Biochemist: The target is chorismate mutase from Mycobacteriales: MAANKWNTKAPIEDPARVEQVLVTVATDASAQGVDPDRVRRMFRDQISATESIQYTRFAQWKLDPAVAPATAPDLASSRGVIDGLNRTMVDQMVAQWPLLQSPDCGQRVREATDAVAASRGLDELYRHALSFATRSYCG

The starting binder is a nanobody, numbered sequentially along its chain: QLQLVESGGGLVQAGGSLRLSCTASGSSDAMGWFRQGPGKEREFVAVIDIRSGETYYVDSVKGRFTISRDNAKNTLYLQMNSLKSEDTAVYYCAAIVRILVEFYYYWGKGTRVTVSS

The predicted pose of the binder on its target:
Amino acid sequence: MAANKWNTKAPIEDPARVEQVLVTVATDASAQGVDPDRVRRMFRDQISATESIQYTRFAQWKLDPAVAPATAPDLASSRGVIDGLNRTMVDQMVAQWPLLQSPDCGQRVREATDAVAASRGLDELYRHALSFATRSYCG
Amino acid sequence: QLQLVESGGGLVQAGGSLRLSCTASGSSDAMGWFRQGPGKEREFVAVIDIRSGETYYVDSVKGRFTISRDNAKNTLYLQMNSLKSEDTAVYYCAAIVRILVEFYYYWGKGTRVTVSS
Repeated sequence: MAANKWNTKAPIEDPARVEQVLVTVATDASAQGVDPDRVRRMFRDQISATESIQYTRFAQWKLDPAVAPATAPDLASSRGVIDGLNRTMVDQMVAQWPLLQSPDCGQRVREATDAVAASRGLDELYRHALSFATRSYCG
Repeated sequence: QLQLVESGGGLVQAGGSLRLSCTASGSSDAMGWFRQGPGKEREFVAVIDIRSGETYYVDSVKGRFTISRDNAKNTLYLQMNSLKSEDTAVYYCAAIVRILVEFYYYWGKGTRVTVSS
């Protein structure tokens, strides 16, 4: 969470933690019969998109620290909960795997990301980040 | 936006039980309970993954608290048994939405639980 990292002066990038997450999701993908290297790239793109959002927020707060939010409680520090939620995401990728291999993939991914952005009120920064995060979904 | 309404708080003697409820206006990836005791920061209590049904608890409540969900009513429950004075807190329902690899939290207004010795 960007606010918590800002307030504790923690680094945005945590390569060791990222590698742990990537190994976990790749192992889960392999166990379910989908290409673990593909799932690893999909998660890596999501992590990179998230880091980009965090860097953008840090840049904004550097110029205007008074608008930076206070630290808030979250589940990000609970490895078991986070691992479980990542597994659920891998399960969804497995369920949608035939769509991800189809010629309709690009259109279906764009429609899904537009729907998520609209339903959750995402701004231009997040919309751009979603486009980047899904760039490897279709191969 | 996503709205959460808690109920079921109250005054109870140590060893007693309470059941908290939370009705949500929309969908999320996980739902859970957090609590804030007097002079303390809000802390994690329990969460349920909406899709998998998997549950997670803070160690201090394992075996005493049970989180569950009624999908038809879009209602989250926390059954609290064998209550202790340290369980005294405002209990907040949370809906947790995943965007990319980050989680965003929507909070209820809270329901107060007081456990008397």

Structural biologist: Every structure and binding change here is a computer prediction, with none of it measured.

Biochemist: Is the binder with Arg98→Gly worse at binding than the starting design?

Structural biologist: Yes, it is predicted to be far worse. Arg98 hydrogen-bonds to the target's Asn86 and the backbone of Leu85, and lies against Met89, all helical residues. Its own backbone bonds to target Arg120. With glycine, the binder cannot be placed reliably, probably because the side chain that reaches this helix is gone.

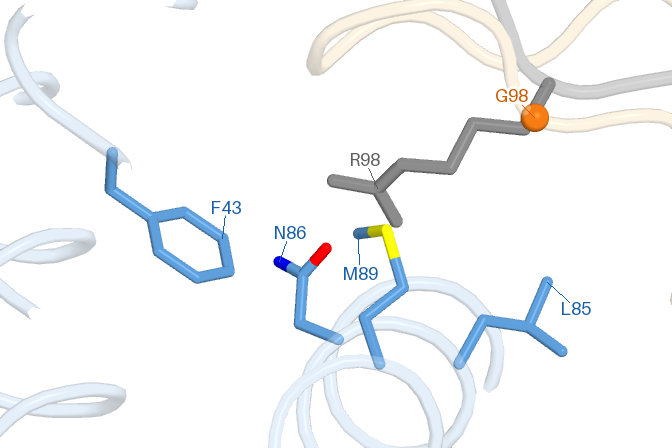
Arg98→Gly, with the old side chain gray, the new residue orange, and target Phe43, Leu85, Asn86 and Met89 blue. The close-ups each come from a single predicted structure, whose polar contacts are dashed; a bond that most other predictions lack is treated as absent in the text.

Biochemist: If the running best, still our starting design, acquires Glu102→Val, which way does binding move?

Structural biologist: Sharply downward, by the prediction. Glu102 hydrogen-bonds to the target's Gln54 and Met1 backbone, and touches Met1 and Thr50. The variant has no convincing bound arrangement, plausibly because valine's short, nonpolar side chain cannot accept those bonds.

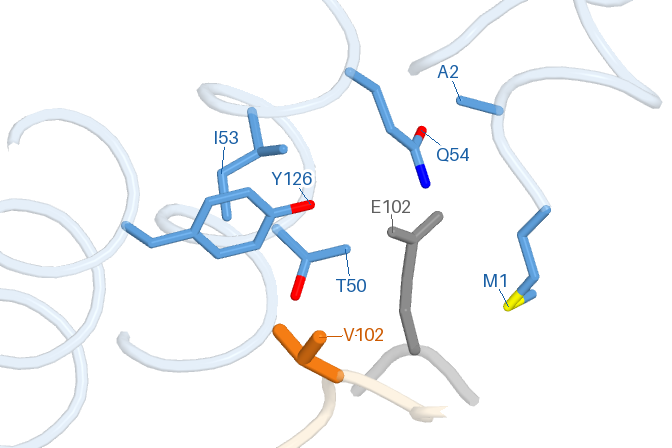
Glu102→Val beside target Met1, Thr50 and Gln54.

Biochemist: Can you tell me whether Ile99→Pro improves affinity?

Structural biologist: No, predicted affinity drops steeply. Ile99 rests against the target's loop residue Leu122 and helical Tyr126, whereas proline leaves the docking uncertain. Its ring restricts the backbone and may distort the binding loop.

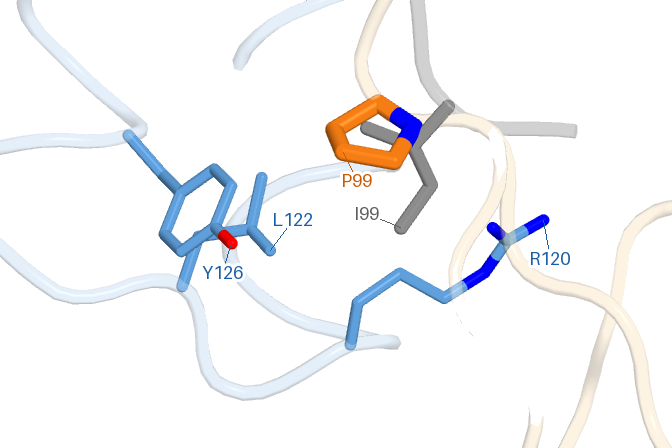
Ile99→Pro with target Arg120, Leu122 and Tyr126.

Biochemist: Compare Tyr56→Lys with the running best: which binds more tightly?

Structural biologist: The running best, by a wide predicted margin. Tyr56 covers target Gly80 and Val81, a surface that likely suits a flat ring better than a flexible, charged chain. No dependable complex emerges with lysine.

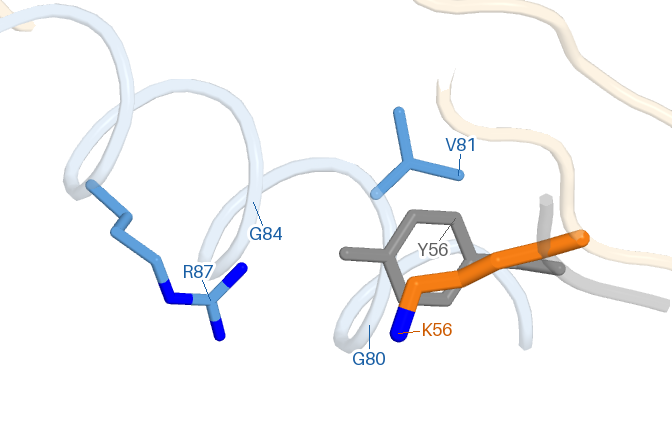
Tyr56→Lys near target Gly80, Val81, Gly84 and Arg87.

Biochemist: Is binding gained or reduced with Val101→Gln?

Structural biologist: Gained, in the prediction, so this becomes the running best. Glutamine keeps valine's contacts with the target's helical Gln46, Ile47 and Thr50, and adds a hydrogen bond to Gln46 and another from its own backbone to Thr50. An amide seems to suit this partly polar patch, enough to outweigh a lost salt bridge between binder Glu54 and target Arg87.

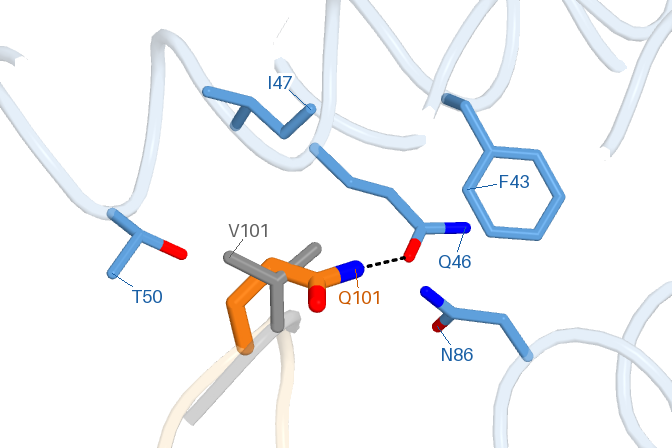
Val101→Gln among target Gln46, Ile47, Thr50 and Asn86.

Biochemist: Is the Leu100→Val variant worse at binding than this running best?

Structural biologist: Yes, far worse as modelled. Leu100 sits among the target's Ala49, Ala129 and Leu130, a nonpolar patch formed by helices. With valine, the binder's placement is in doubt. Valine is hydrophobic too, but probably too short to fill the space.

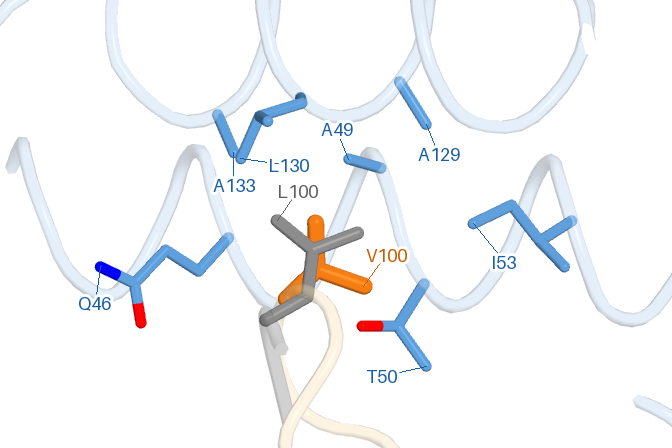
Leu100→Val with target Ala49, Ala129 and Leu130.

Biochemist: Suppose the running best acquires Leu100→Phe instead. Where does binding go?

Structural biologist: Downward, the prediction says. The ring keeps leucine's three partners and also reaches target Gln46 and Ala133, but binder Ile99 loses touch with target Leu122. The extra bulk may nudge the loop out of its best fit, so touching more residues need not help.

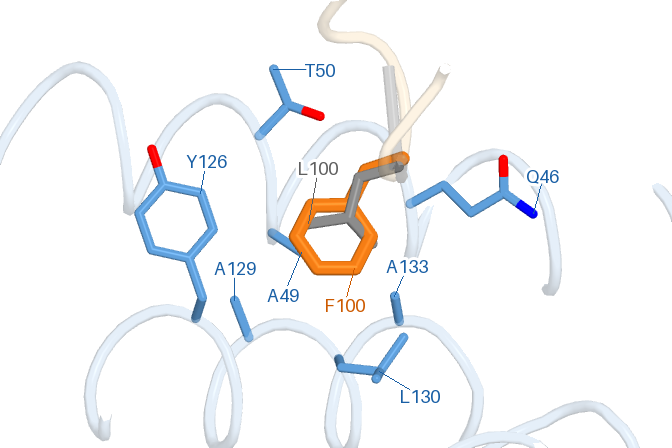
Leu100→Phe among target Gln46, Ala49, Ala129, Leu130 and Ala133.

Biochemist: Does Tyr105→Glu improve affinity for the target?

Structural biologist: No, computed affinity drops. Glutamate still touches target Leu75 but lacks tyrosine's hydrogen bond to its backbone. Binder Phe34 and Phe44 also let go of target Pro73 and Leu75, respectively. Among other changes, binder Glu54 and Tyr56 gain polar contacts with target Arg87, which apparently do not make up for a charge beside that nonpolar stretch.

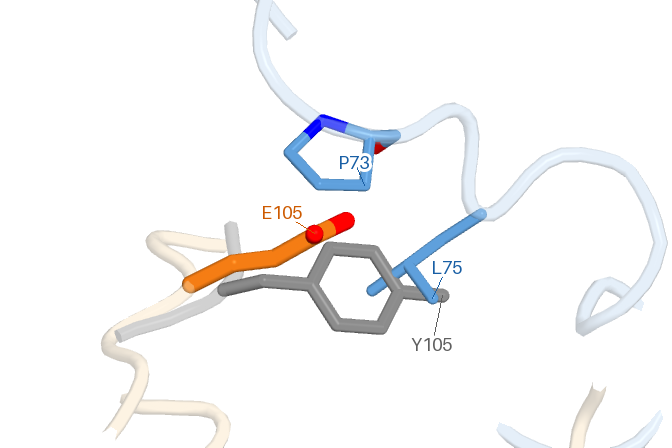
Tyr105→Glu near target Pro73 and Leu75, with the old binder laid onto the new pose.

Biochemist: Which binds more tightly, the Asp49→Leu variant or the running best?

Structural biologist: The variant is predicted to, so Leu49 is carried forward with Gln101. Aspartate touches target Leu85 and hydrogen-bonds to Thr88; leucine instead lies against Gly84 and Leu85 on that helix. Nonpolar packing may be worth more here than a bond that requires stripping water from a charge. Meanwhile, binder Tyr56 gains a hydrogen bond to the target's Gly80 backbone, and binder Val47 loses contact with target Val81.

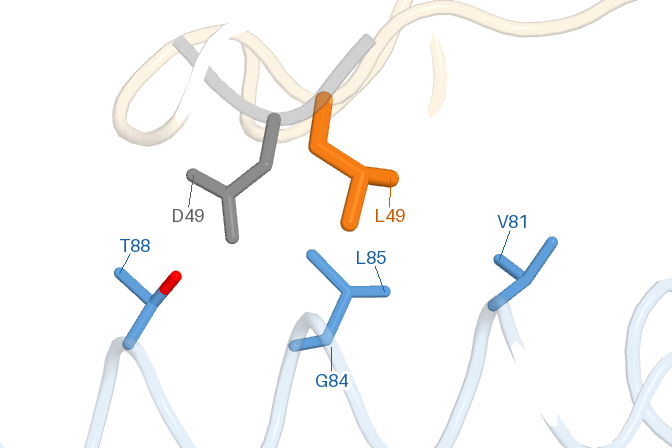
Asp49→Leu beside target Val81, Gly84, Leu85 and Thr88.

Biochemist: With Asp29→Phe, is binding gained or reduced?

Structural biologist: Greatly reduced, as computed, with no trustworthy placement of the binder. In the running best, Asp29 only grazes target Leu85, which doesn't explain such a loss. Its salt bridge to target Arg120 in the starting design hints that the charge matters.

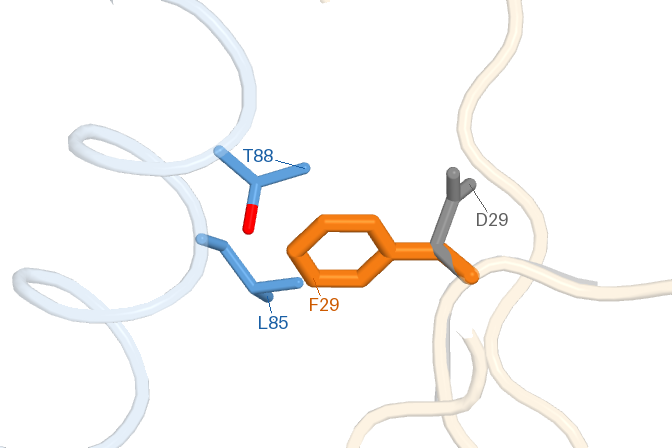
Asp29→Phe near target Leu85 and Thr88, with the variant laid onto the earlier design's pose.

Biochemist: Is Gln101→Arg worse at binding than the running best?

Structural biologist: Yes, much worse in the prediction. Glutamine's contacts with target Gln46, Ile47 and Thr50 disappear, and the binder docks differently. Arginine forms a salt bridge with target Asp91 and bonds through its backbone to target Arg87. It is probably too long or too charged for the original site.

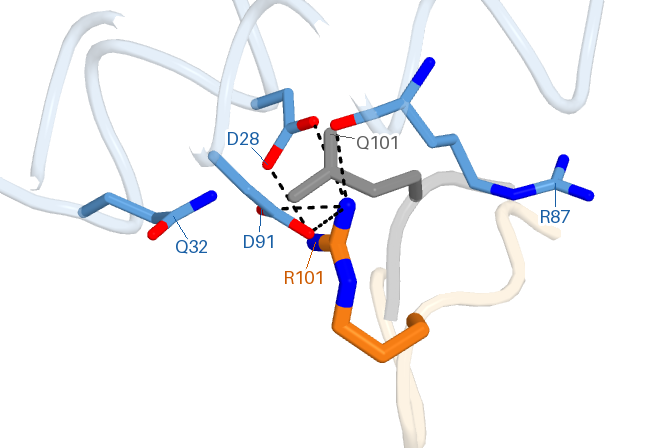
Gln101→Arg with target Asp28, Gln32, Arg87 and Asp91, the old binder laid onto the new pose.

Biochemist: If the running best takes on Leu100→Gly, which direction does binding move?

Structural biologist: Predicted binding falls a long way. Leucine, now against target Ala49, Tyr126 and Leu130, gives way to a residue with no lasting contact. The binder shifts, its Val97 leaving target Arg120 and its Phe103 leaving target Ile82, which suggests that Leu100 anchors the surrounding loop.

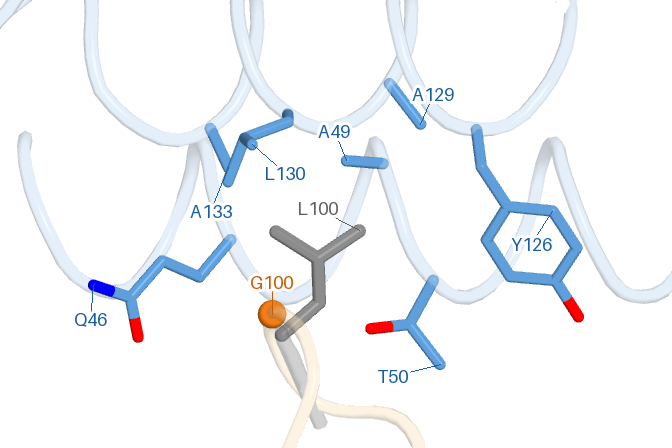
Leu100→Gly with target Ala49, Tyr126, Ala129 and Leu130.

Biochemist: Tell me whether Leu100→Ser improves affinity.

Structural biologist: No, modelled affinity plunges. Serine finds no consistent partner in place of leucine's nonpolar contacts, and the binder adopts a different orientation. A small polar side chain presumably cannot hold that hydrophobic patch.

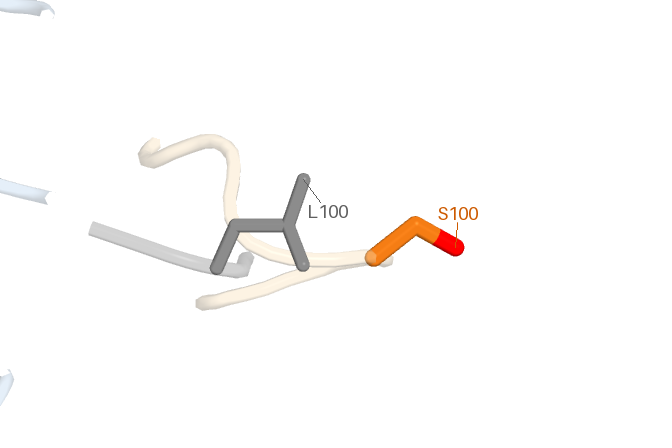
Leu100→Ser, with the old binder laid onto the new pose and no target residue close enough to draw.

Biochemist: Between Arg51→Thr and the running best, which binds more tightly?

Structural biologist: Neither; they are predicted to be about equal, so Arg51 stays. Arginine touches the target's helical Thr88 and Gln92, while threonine keeps only Thr88. The backbone of binder Ser27 also gains a hydrogen bond to target Arg120. Arginine's long reach seems to add little.

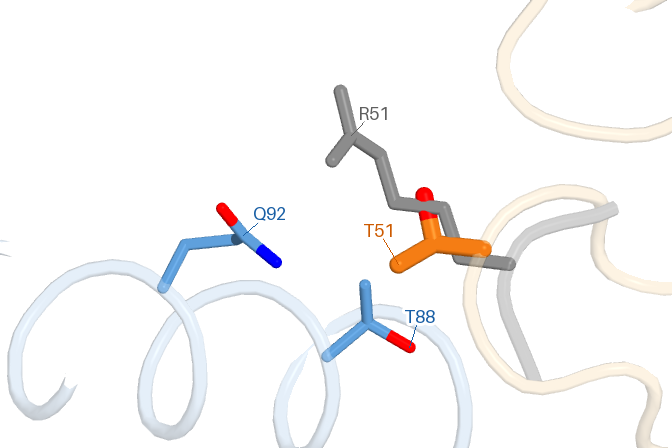
Arg51→Thr beside target Thr88 and Gln92.

Biochemist: Is binding gained or reduced by the swap Arg51→His?

Structural biologist: Neither; computed binding is roughly unchanged, and the running best stands. Histidine likewise keeps target Thr88 and loses Gln92, this time with nothing gained elsewhere. This step strengthens the inference that the Gln92 contact is dispensable.

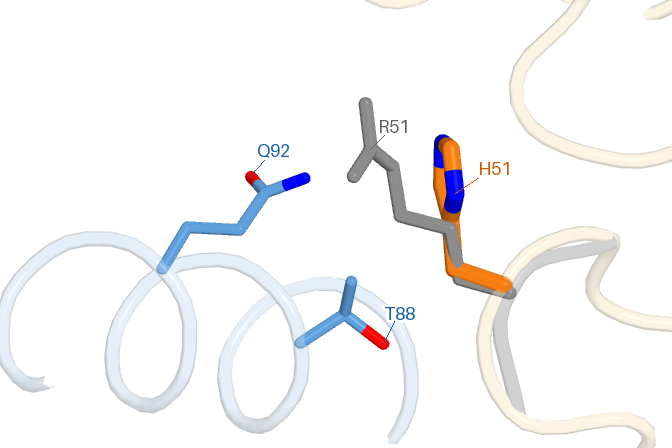
Arg51→His beside target Thr88 and Gln92.

Biochemist: Is the Arg98→His variant a worse binder than the running best?

Structural biologist: Yes, it is expected to be worse. Arginine hydrogen-bonds to target Asn86 and touches Met89, but histidine meets only Leu85. Binder Gln101 also loses its contact with target Ile47 and its backbone bond to Thr50, although the backbone of binder Leu100 picks up a bond to that threonine. Histidine probably lacks the reach this position needs.

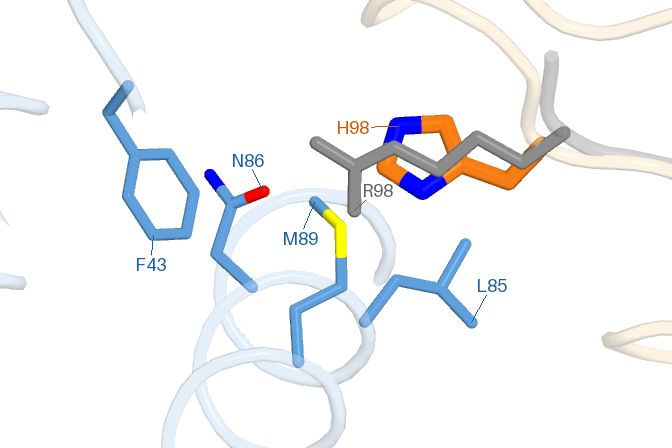
Arg98→His with target Phe43, Leu85, Asn86 and Met89.

Biochemist: If the running best acquires Phe103→Leu, which way does binding go?

Structural biologist: Strongly upward in the prediction, making this the running best. Phenylalanine touches target Leu75, Ile82 and Leu85, whereas leucine settles against the helical Ser78, Val81 and Ile82. Binder Asp29, Phe44 and Val47 gain contacts with target Leu85, Ser77 and Val81, respectively, though Phe44 leaves target Leu75 and binder Tyr56 leaves target Gly80. The smaller side chain may let the binder seat more snugly along the helix.

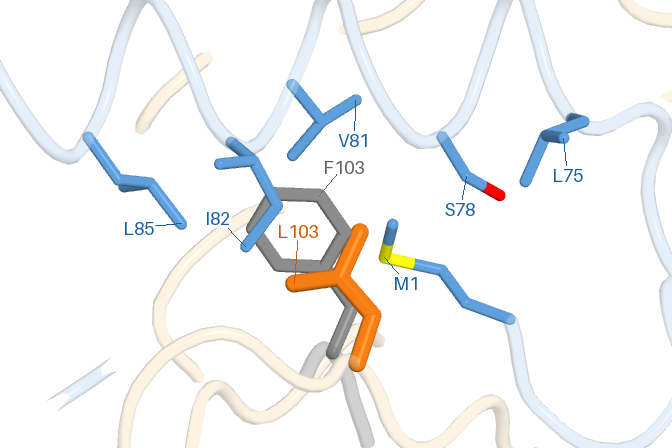
Phe103→Leu among target Leu75, Ser78, Val81, Ile82 and Leu85.

Biochemist: Which design is best overall?

Structural biologist: The one combining Asp49→Leu, Val101→Gln and Phe103→Leu. It has a confidently modelled interface and is predicted to bind far better than the start: QLQLVESGGGLVQAGGSLRLSCTASGSSDAMGWFRQGPGKEREFVAVILIRSGETYYVDSVKGRFTISRDNAKNTLYLQMNSLKSEDTAVYYCAAIVRILQELYYYWGKGTRVTVSS

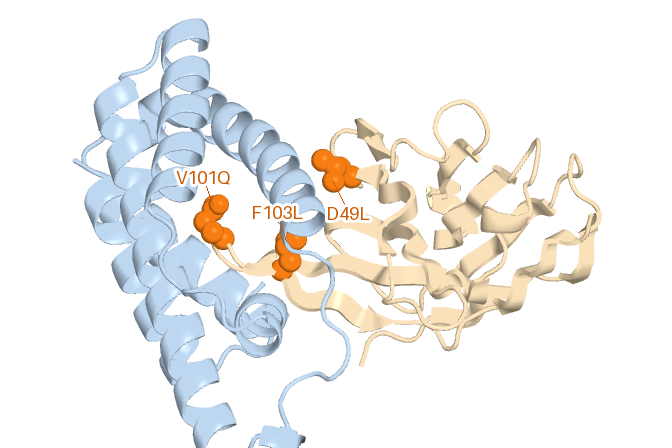
The whole final complex, with the target pale blue, the binder pale orange and the side chains that differ from the start as orange spheres.

Biochemist: What does this target want from a binder?

Structural biologist: The predictions favor an interface carried mainly by binder residues 98 to 105. Its polar positions need the right reach: Arg98 for target Asn86, the neutral Gln101 for target Gln46 and Asn86, and Glu102 for the target's Gln54 and N-terminal backbone.

Its nonpolar positions need the right size. Leucine is favored at binder position 100, against target Ala49, Ala129 and Leu130, and at binder positions 103 and 49, along the target helix from Ser78 to Leu85. The predictions also favor keeping the binder's Asp29, Tyr56, Ile99 and Tyr105, though each is compared with just one alternative. Binder position 51 tolerates threonine or histidine.

On the binder, they argue against shrinking or enlarging Leu100, shortening Arg98 or Glu102, replacing Tyr56 or Tyr105 with a charged residue, and placing proline at 99, arginine at 101 or phenylalanine at 29.